# Designing a nanobody against a Chloroflexota nitroreductase

The target is a nitroreductase from Chloroflexota, or possibly one domain of it. The site is a surface of strands and adjoining loops, where acidic side chains lie beside uncharged ones.

Target sequence: MKEEIERALQTDSLIDITTTGRMTGQSHRIEIAFHYLDQDIYISGMPGRRDWYANLVANPEFTLHLKQSIQADIPAIATPILDEAQRRKVLANIIQKWGRQNELESFVKNSPLVEVQLNIGENTA

Starting nanobody: QVQLVETGGGLVQPGGSLRLSCTASGFALGTATVTWYRQAPGKQRELVAVILRFDPAANYTDSVRGRFTISRDNTKNMVYLQMNSLKPEDTAVYYCNVRNLDSWGQGTQVTVSS

All structures and outcomes here are computed predictions, with no experiment behind them. Numbering runs sequentially along each chain rather than by an antibody scheme. Target residues are labelled as such, and all others belong to the nanobody.

At the start, the nanobody's CDR2 loop lies across target T79 and E115 and reaches target D40. CDR1 meets target E115 and Q117, while framework residues contact target P60, E61, L118 and N119. Each variant is built on and compared with the reference, the best design so far.

## 1. R53K+L101S

Q: What happens with R53K in CDR2 and L101S in CDR3?

A: The modelled interface improves, and this variant becomes the reference. R53 forms a salt bridge with target D40. K53 keeps it, adds a bridge to target E115 and hydrogen-bonds to target Y42. Position 101 has no stable contact either way, so lysine's fit in this acidic patch is a plausible cause, though the mutations are not tested separately.

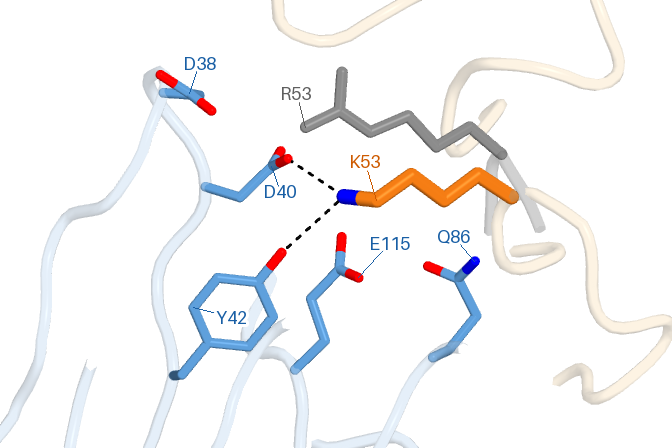
R53K near target D40, Y42 and E115, with the old side chain gray, the new one orange and target residues blue. Dashes in these pictures mark polar contacts in a single prediction; a bond that most other predictions lack is treated as absent in the text.

## 2. L52F+K53S+D55Y

Q: How does CDR2 respond to L52F+K53S+D55Y?

A: This variant is expected to be a much weaker binder and is dropped. S53 loses lysine's salt bridges and hydrogen bond, F52 loses target I81, and Y55 leaves target D83 for target I81 and Q86. The nanobody also shifts. Removing the positive charge probably matters, but the bulky rings may contribute.

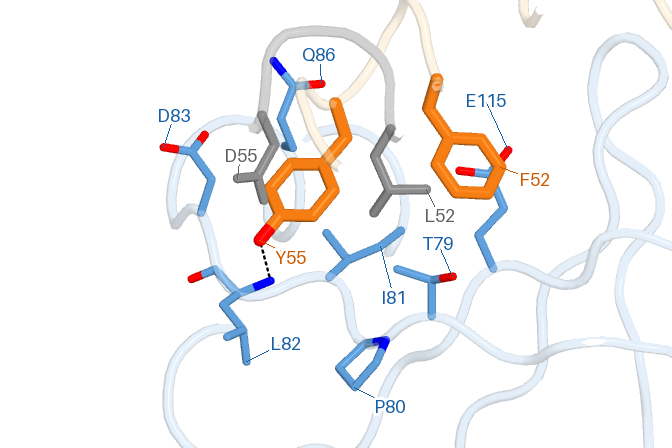
L52F+D55Y beside target T79, I81, D83, Q86 and E115.

## 3. D55T

Q: What does D55T in CDR2 do on its own?

A: It is predicted to be helpful and joins the reference. D55 rests against target D83 and hydrogen-bonds to its backbone, whereas T55 keeps the packing without the bond. Relief of repulsion between the aspartates probably outweighs that loss.

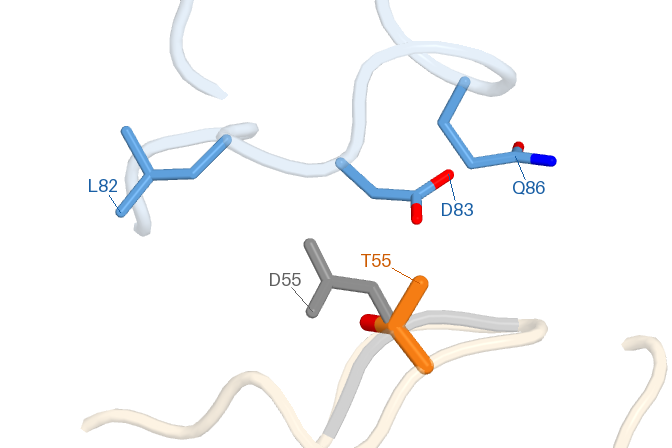
D55T beside target L82, D83 and Q86.

## 4. L29F+N100F

Q: What follows when L29F+N100F puts aromatic rings in CDR1 and CDR3?

A: The predicted effect is about neutral, so the reference stays. Position 29 has no lasting contact before or after. N100 only grazes target Q117 and L118, while F100 lies against target K2, I5, E6, L9 and I120. Losses elsewhere, including the backbone hydrogen bond from L47 to target N119, may offset this new packing.

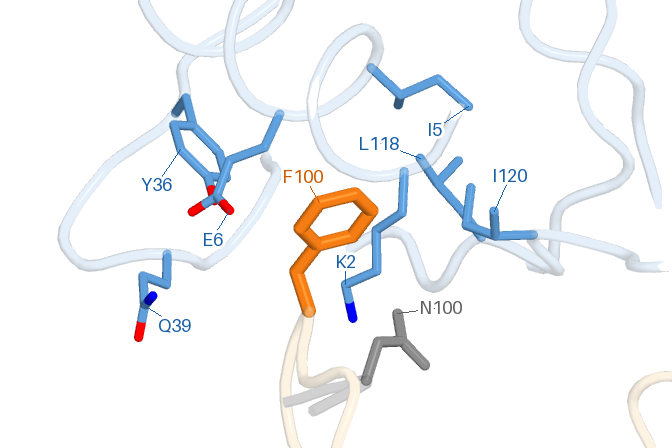
N100F with target K2, I5, E6, L118 and I120.

## 5. L52Y+A58L+D102Q

Q: How does L52Y+A58L in CDR2 fare alongside D102Q in CDR3?

A: The modelled interface deteriorates sharply, and the variant is set aside. In the reference, L52 sits against target T79 and E115, A58 skims target T79, and D102 skims target K2. The variant cannot be placed reliably, so its contacts are unknown. Crowding near target T79 is one possible cause.

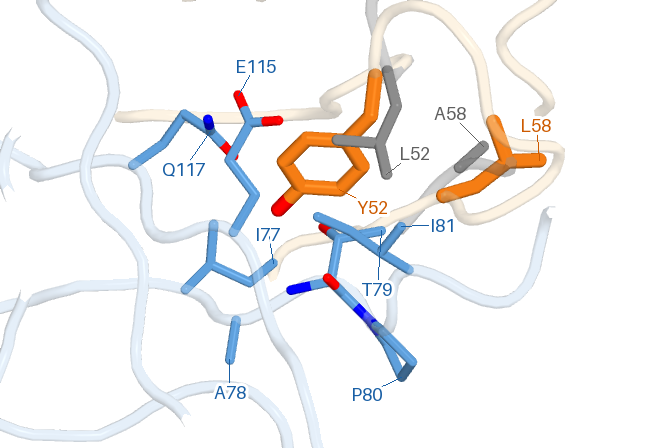
L52Y+A58L laid onto the reference pose, near target T79, I81 and E115.

## 6. L52S

Q: What if L52S puts a small polar side chain in CDR2?

A: The mutation is predicted to be very harmful, and leucine stays. Serine replaces packing against target T79 and E115 with a hydrogen bond to the latter, while K53 loses its bond to target Y42. A polar contact seems a poor substitute for leucine's nonpolar cover over these strands.

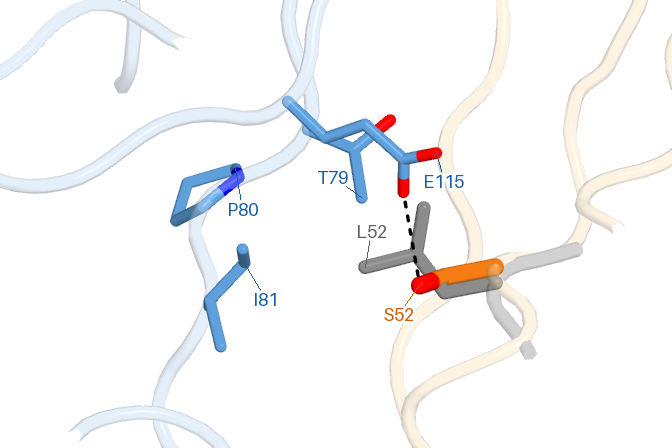
L52S beside target T79, I81 and E115.

## 7. V50M+N59H

Q: What comes of V50M+N59H, at opposite ends of CDR2?

A: The modelled interaction gets much weaker, and neither mutation is kept. In the reference, V50 touches target Q117, while N59 fits against target P60, I77 and T79 and hydrogen-bonds to the backbone of target A78. No dependable arrangement emerges for the variant. Either larger side chain could disturb that close fit.

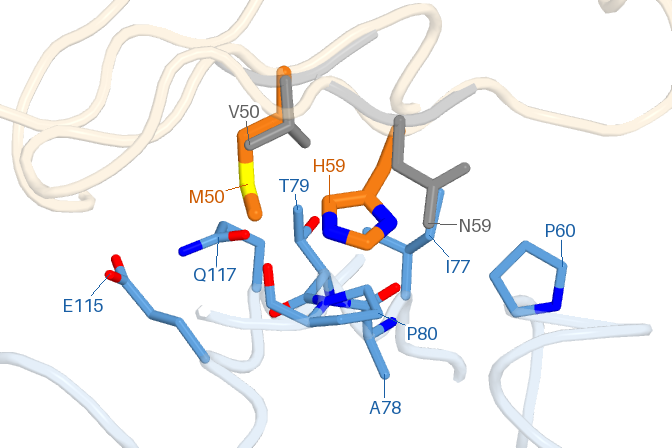
V50M+N59H overlaid on the reference pose, with target P60, A78, T79 and Q117.

## 8. L52V

Q: How does L52V, a shorter nonpolar residue in CDR2, compare?

A: Its predicted effect is negative, so the reference is unchanged. Valine keeps the contacts with target T79 and E115 and even adds target I81, so its own contacts do not explain the result. K53 again loses its hydrogen bond to target Y42, suggesting that residue 52 helps position its neighbour.

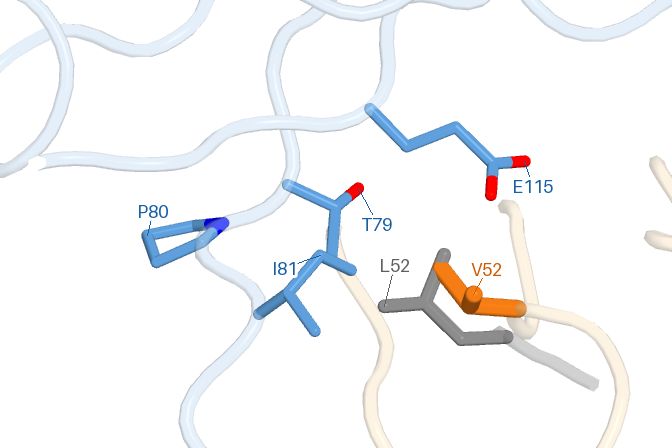
L52V near target T79, I81 and E115.

## 9. R99I

Q: What happens when R99I removes a charge from CDR3?

A: A much weaker binder is expected, and the mutation is rejected. R99 only brushes target D38, Q39 and D40, and I99 brushes the last two. The bond from K53 to target Y42 disappears. A branched hydrophobic group may suit this polar patch poorly, but the contacts hardly account for so large a drop.

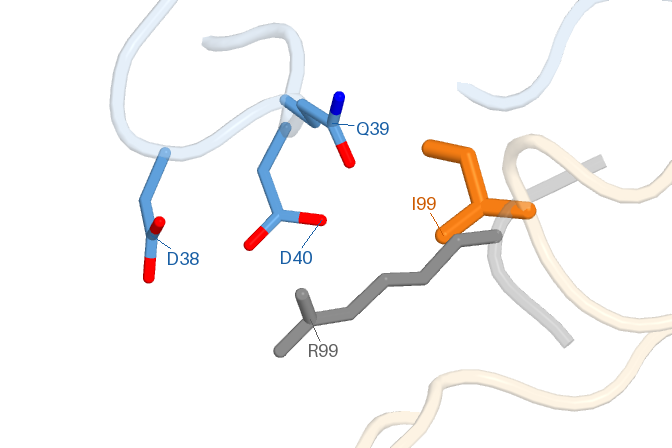
R99I beside target D38, Q39 and D40.

## 10. R99S+N100F+D102S

Q: What does R99S+N100F+D102S do in CDR3?

A: The modelled interaction gets stronger, and all three mutations enter the reference. Where arginine made glancing contact, S99 hydrogen-bonds to target D40 and the backbone of target Q39. F100 merely grazes target Q39 here, and S102 loses aspartate's faint contact with target K2. L52 also gains target I81. Serine's short-range bonds offer the simplest explanation, although this variant does not isolate them.

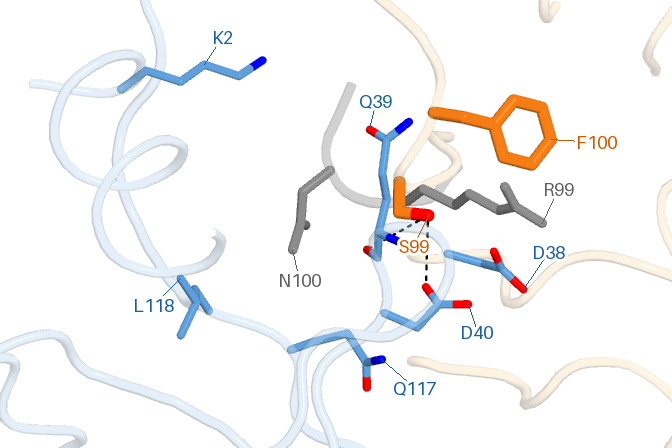
R99S+N100F with target Q39, D40, Q117 and L118.

## 11. V50H

Q: What is the effect of V50H alone in CDR2?

A: The predicted effect is strongly negative, and valine remains. V50 rests against target Q117, but with histidine the nanobody has no reliable placement. The spot may be too tight for a larger, polar ring, and a size limit would also fit variant 7.

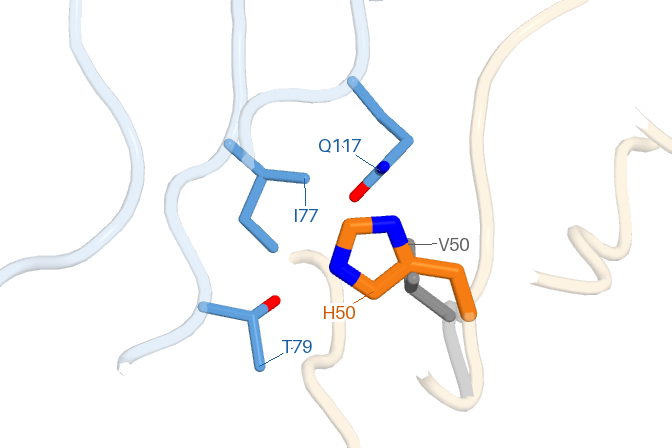
V50H superimposed on the reference pose, near target I77, T79 and Q117.

## 12. T55D+P56D+S99R

Q: How does T55D+P56D in CDR2 combine with S99R in CDR3?

A: The combination is predicted to be harmful and is not kept. D55 puts a negative charge near target D83, where threonine had packed, and R99 gives up serine's hydrogen bonds to target Q39 and D40. Position 56 makes no stable contact in either form. The changes at 55 and 99 plausibly outweigh a salt bridge gained between K53 and target E115.

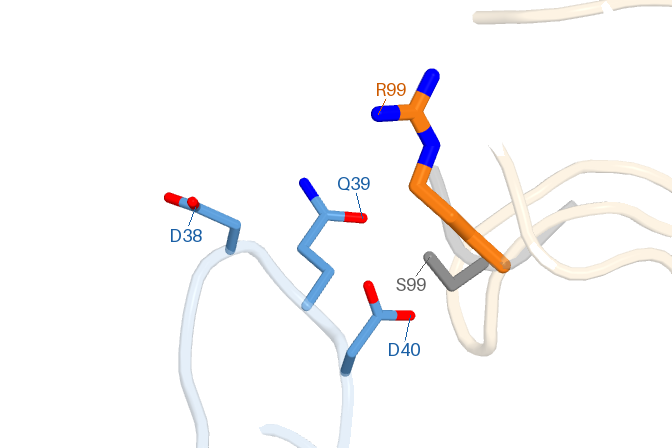
S99R beside target D38, Q39 and D40.

## 13. N59Y+N97D

Q: What results from N59Y in CDR2 with N97D in CDR3?

A: The modelled interface deteriorates greatly, so the reference stands. No trustworthy pose is found for the variant. N97 has no regular target partner, whereas N59 bonds to the backbone of target A78 and packs around it. Tyrosine may be too bulky there, though the new charge at 97 could also matter.

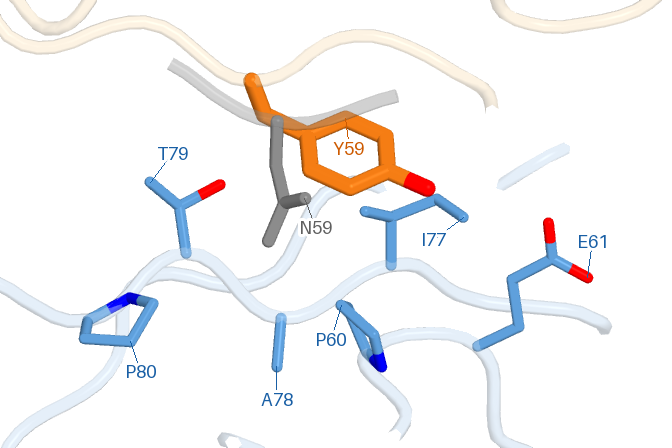
N59Y with target P60, I77, A78 and T79.

## 14. T55D+S99R+F100N

Q: What if T55D+S99R+F100N restores three starting residues in CDR2 and CDR3?

A: The variant is expected to be a weaker binder and is discarded. D55 loses threonine's contact with target D83, and R99 loses the hydrogen bonds to target Q39 and D40. Position 100 trades a light touch on target Q39 for one on target L118. As in variant 12, the losses at 55 and 99 are likely causes but cannot be separated.

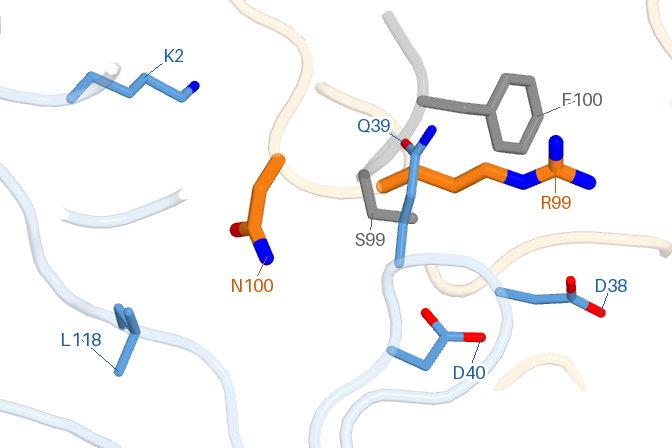
S99R+F100N near target Q39, D40 and L118.

## 15. L52I+A57P+N97D

Q: Where does L52I+A57P in CDR2 lead when joined by N97D in CDR3?

A: The modelled interaction gets far weaker, and none is carried forward. I52 keeps target T79 and E115 but loses target I81. P57 packs against target T79 and L82, where alanine only skimmed target T79 and P80. Position 97 still lacks a steady contact. These modest changes leave the large decline unexplained, although N97D appears in variant 13 too and may carry its own cost.

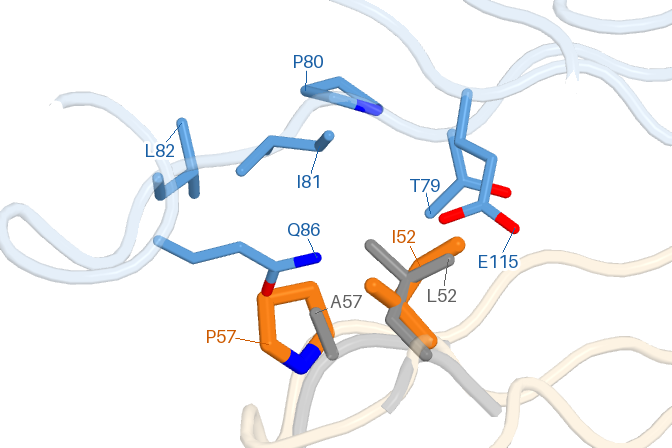
L52I+A57P beside target T79, I81, L82 and E115.

## 16. K53R+S99R

Q: What happens when K53R+S99R returns arginine to CDR2 and CDR3?

A: The predicted effect is negative, and the reference holds. R53 forms salt bridges with target D40 and E115 but lacks lysine's hydrogen bond to target Y42. R99 again forfeits serine's bonds to target Q39 and D40. Well-placed hydrogen bonds appear to matter more here than added positive charge.

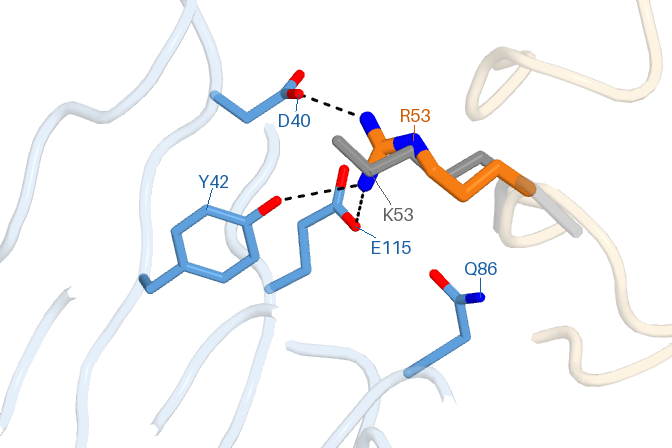
K53R with target D40, Y42 and E115.

## 17. N59R

Q: How does N59R alone affect CDR2?

A: It is predicted to be harmful, so asparagine stays. Arginine retains packing against target P60, I77 and T79, adds target P80, and hydrogen-bonds to the backbones of target L56 and V57. However, it loses the bond to target A78, suggesting that asparagine's short link to the strand is worth more than a wider reach.

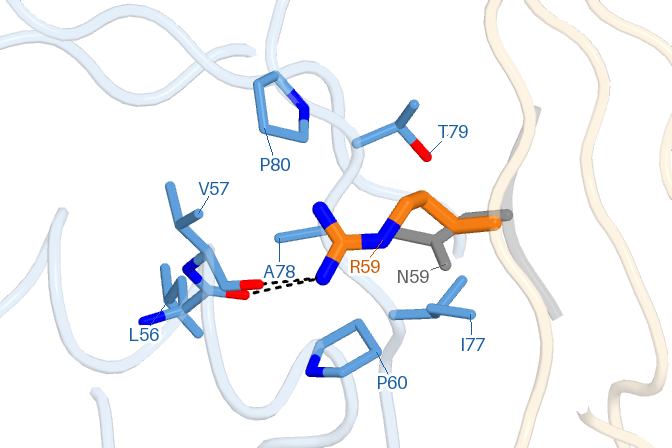
N59R among target L56, V57, P60, A78 and T79.

## The final design

The best design is variant 10, carrying R53K+D55T+R99S+N100F+L101S+D102S. It is expected to be a much stronger binder than the starting nanobody, and its interface is predicted with confidence.

Final sequence: QVQLVETGGGLVQPGGSLRLSCTASGFALGTATVTWYRQAPGKQRELVAVILKFTPAANYTDSVRGRFTISRDNTKNMVYLQMNSLKPEDTAVYYCNVSFSSSWGQGTQVTVSS

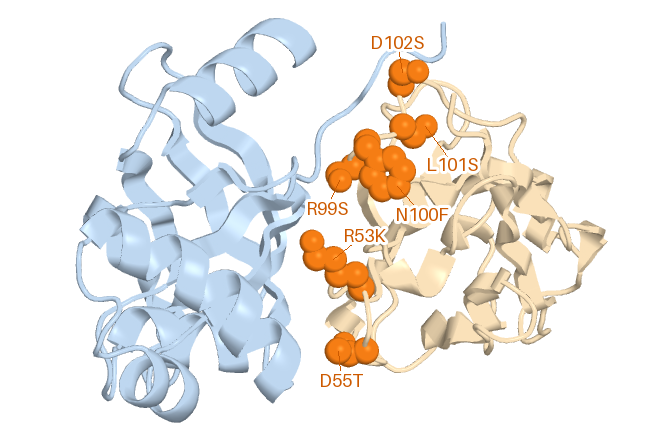
The whole final complex, with the target pale blue, the nanobody pale orange and side chains that differ from the start as orange spheres.

## What this target wants from a binder

The predictions favor a CDR2 fitted closely to the target's strands. That means compact V50 against target Q117, nonpolar L52 over target T79, I81 and E115, and N59 bonded to the backbone of target A78. Support comes from T33 at target E115, Y37 at target L118 and L47 at target I77, Q117 and N119, none of which is varied here.

Near the acidic residues, the favored designs use well-placed polar groups. K53 reaches target D40 and Y42, neutral T55 sits beside target D83, and small S99 bonds to target Q39 and D40. Of these, only threonine's benefit is shown by a single mutation.

The predictions argue against larger residues at 50 or 59, replacing leucine at 52, a negative charge at 55 and isoleucine at 99. Less certainly, they also disfavor losing the positive charge at 53 or placing aspartate at 97.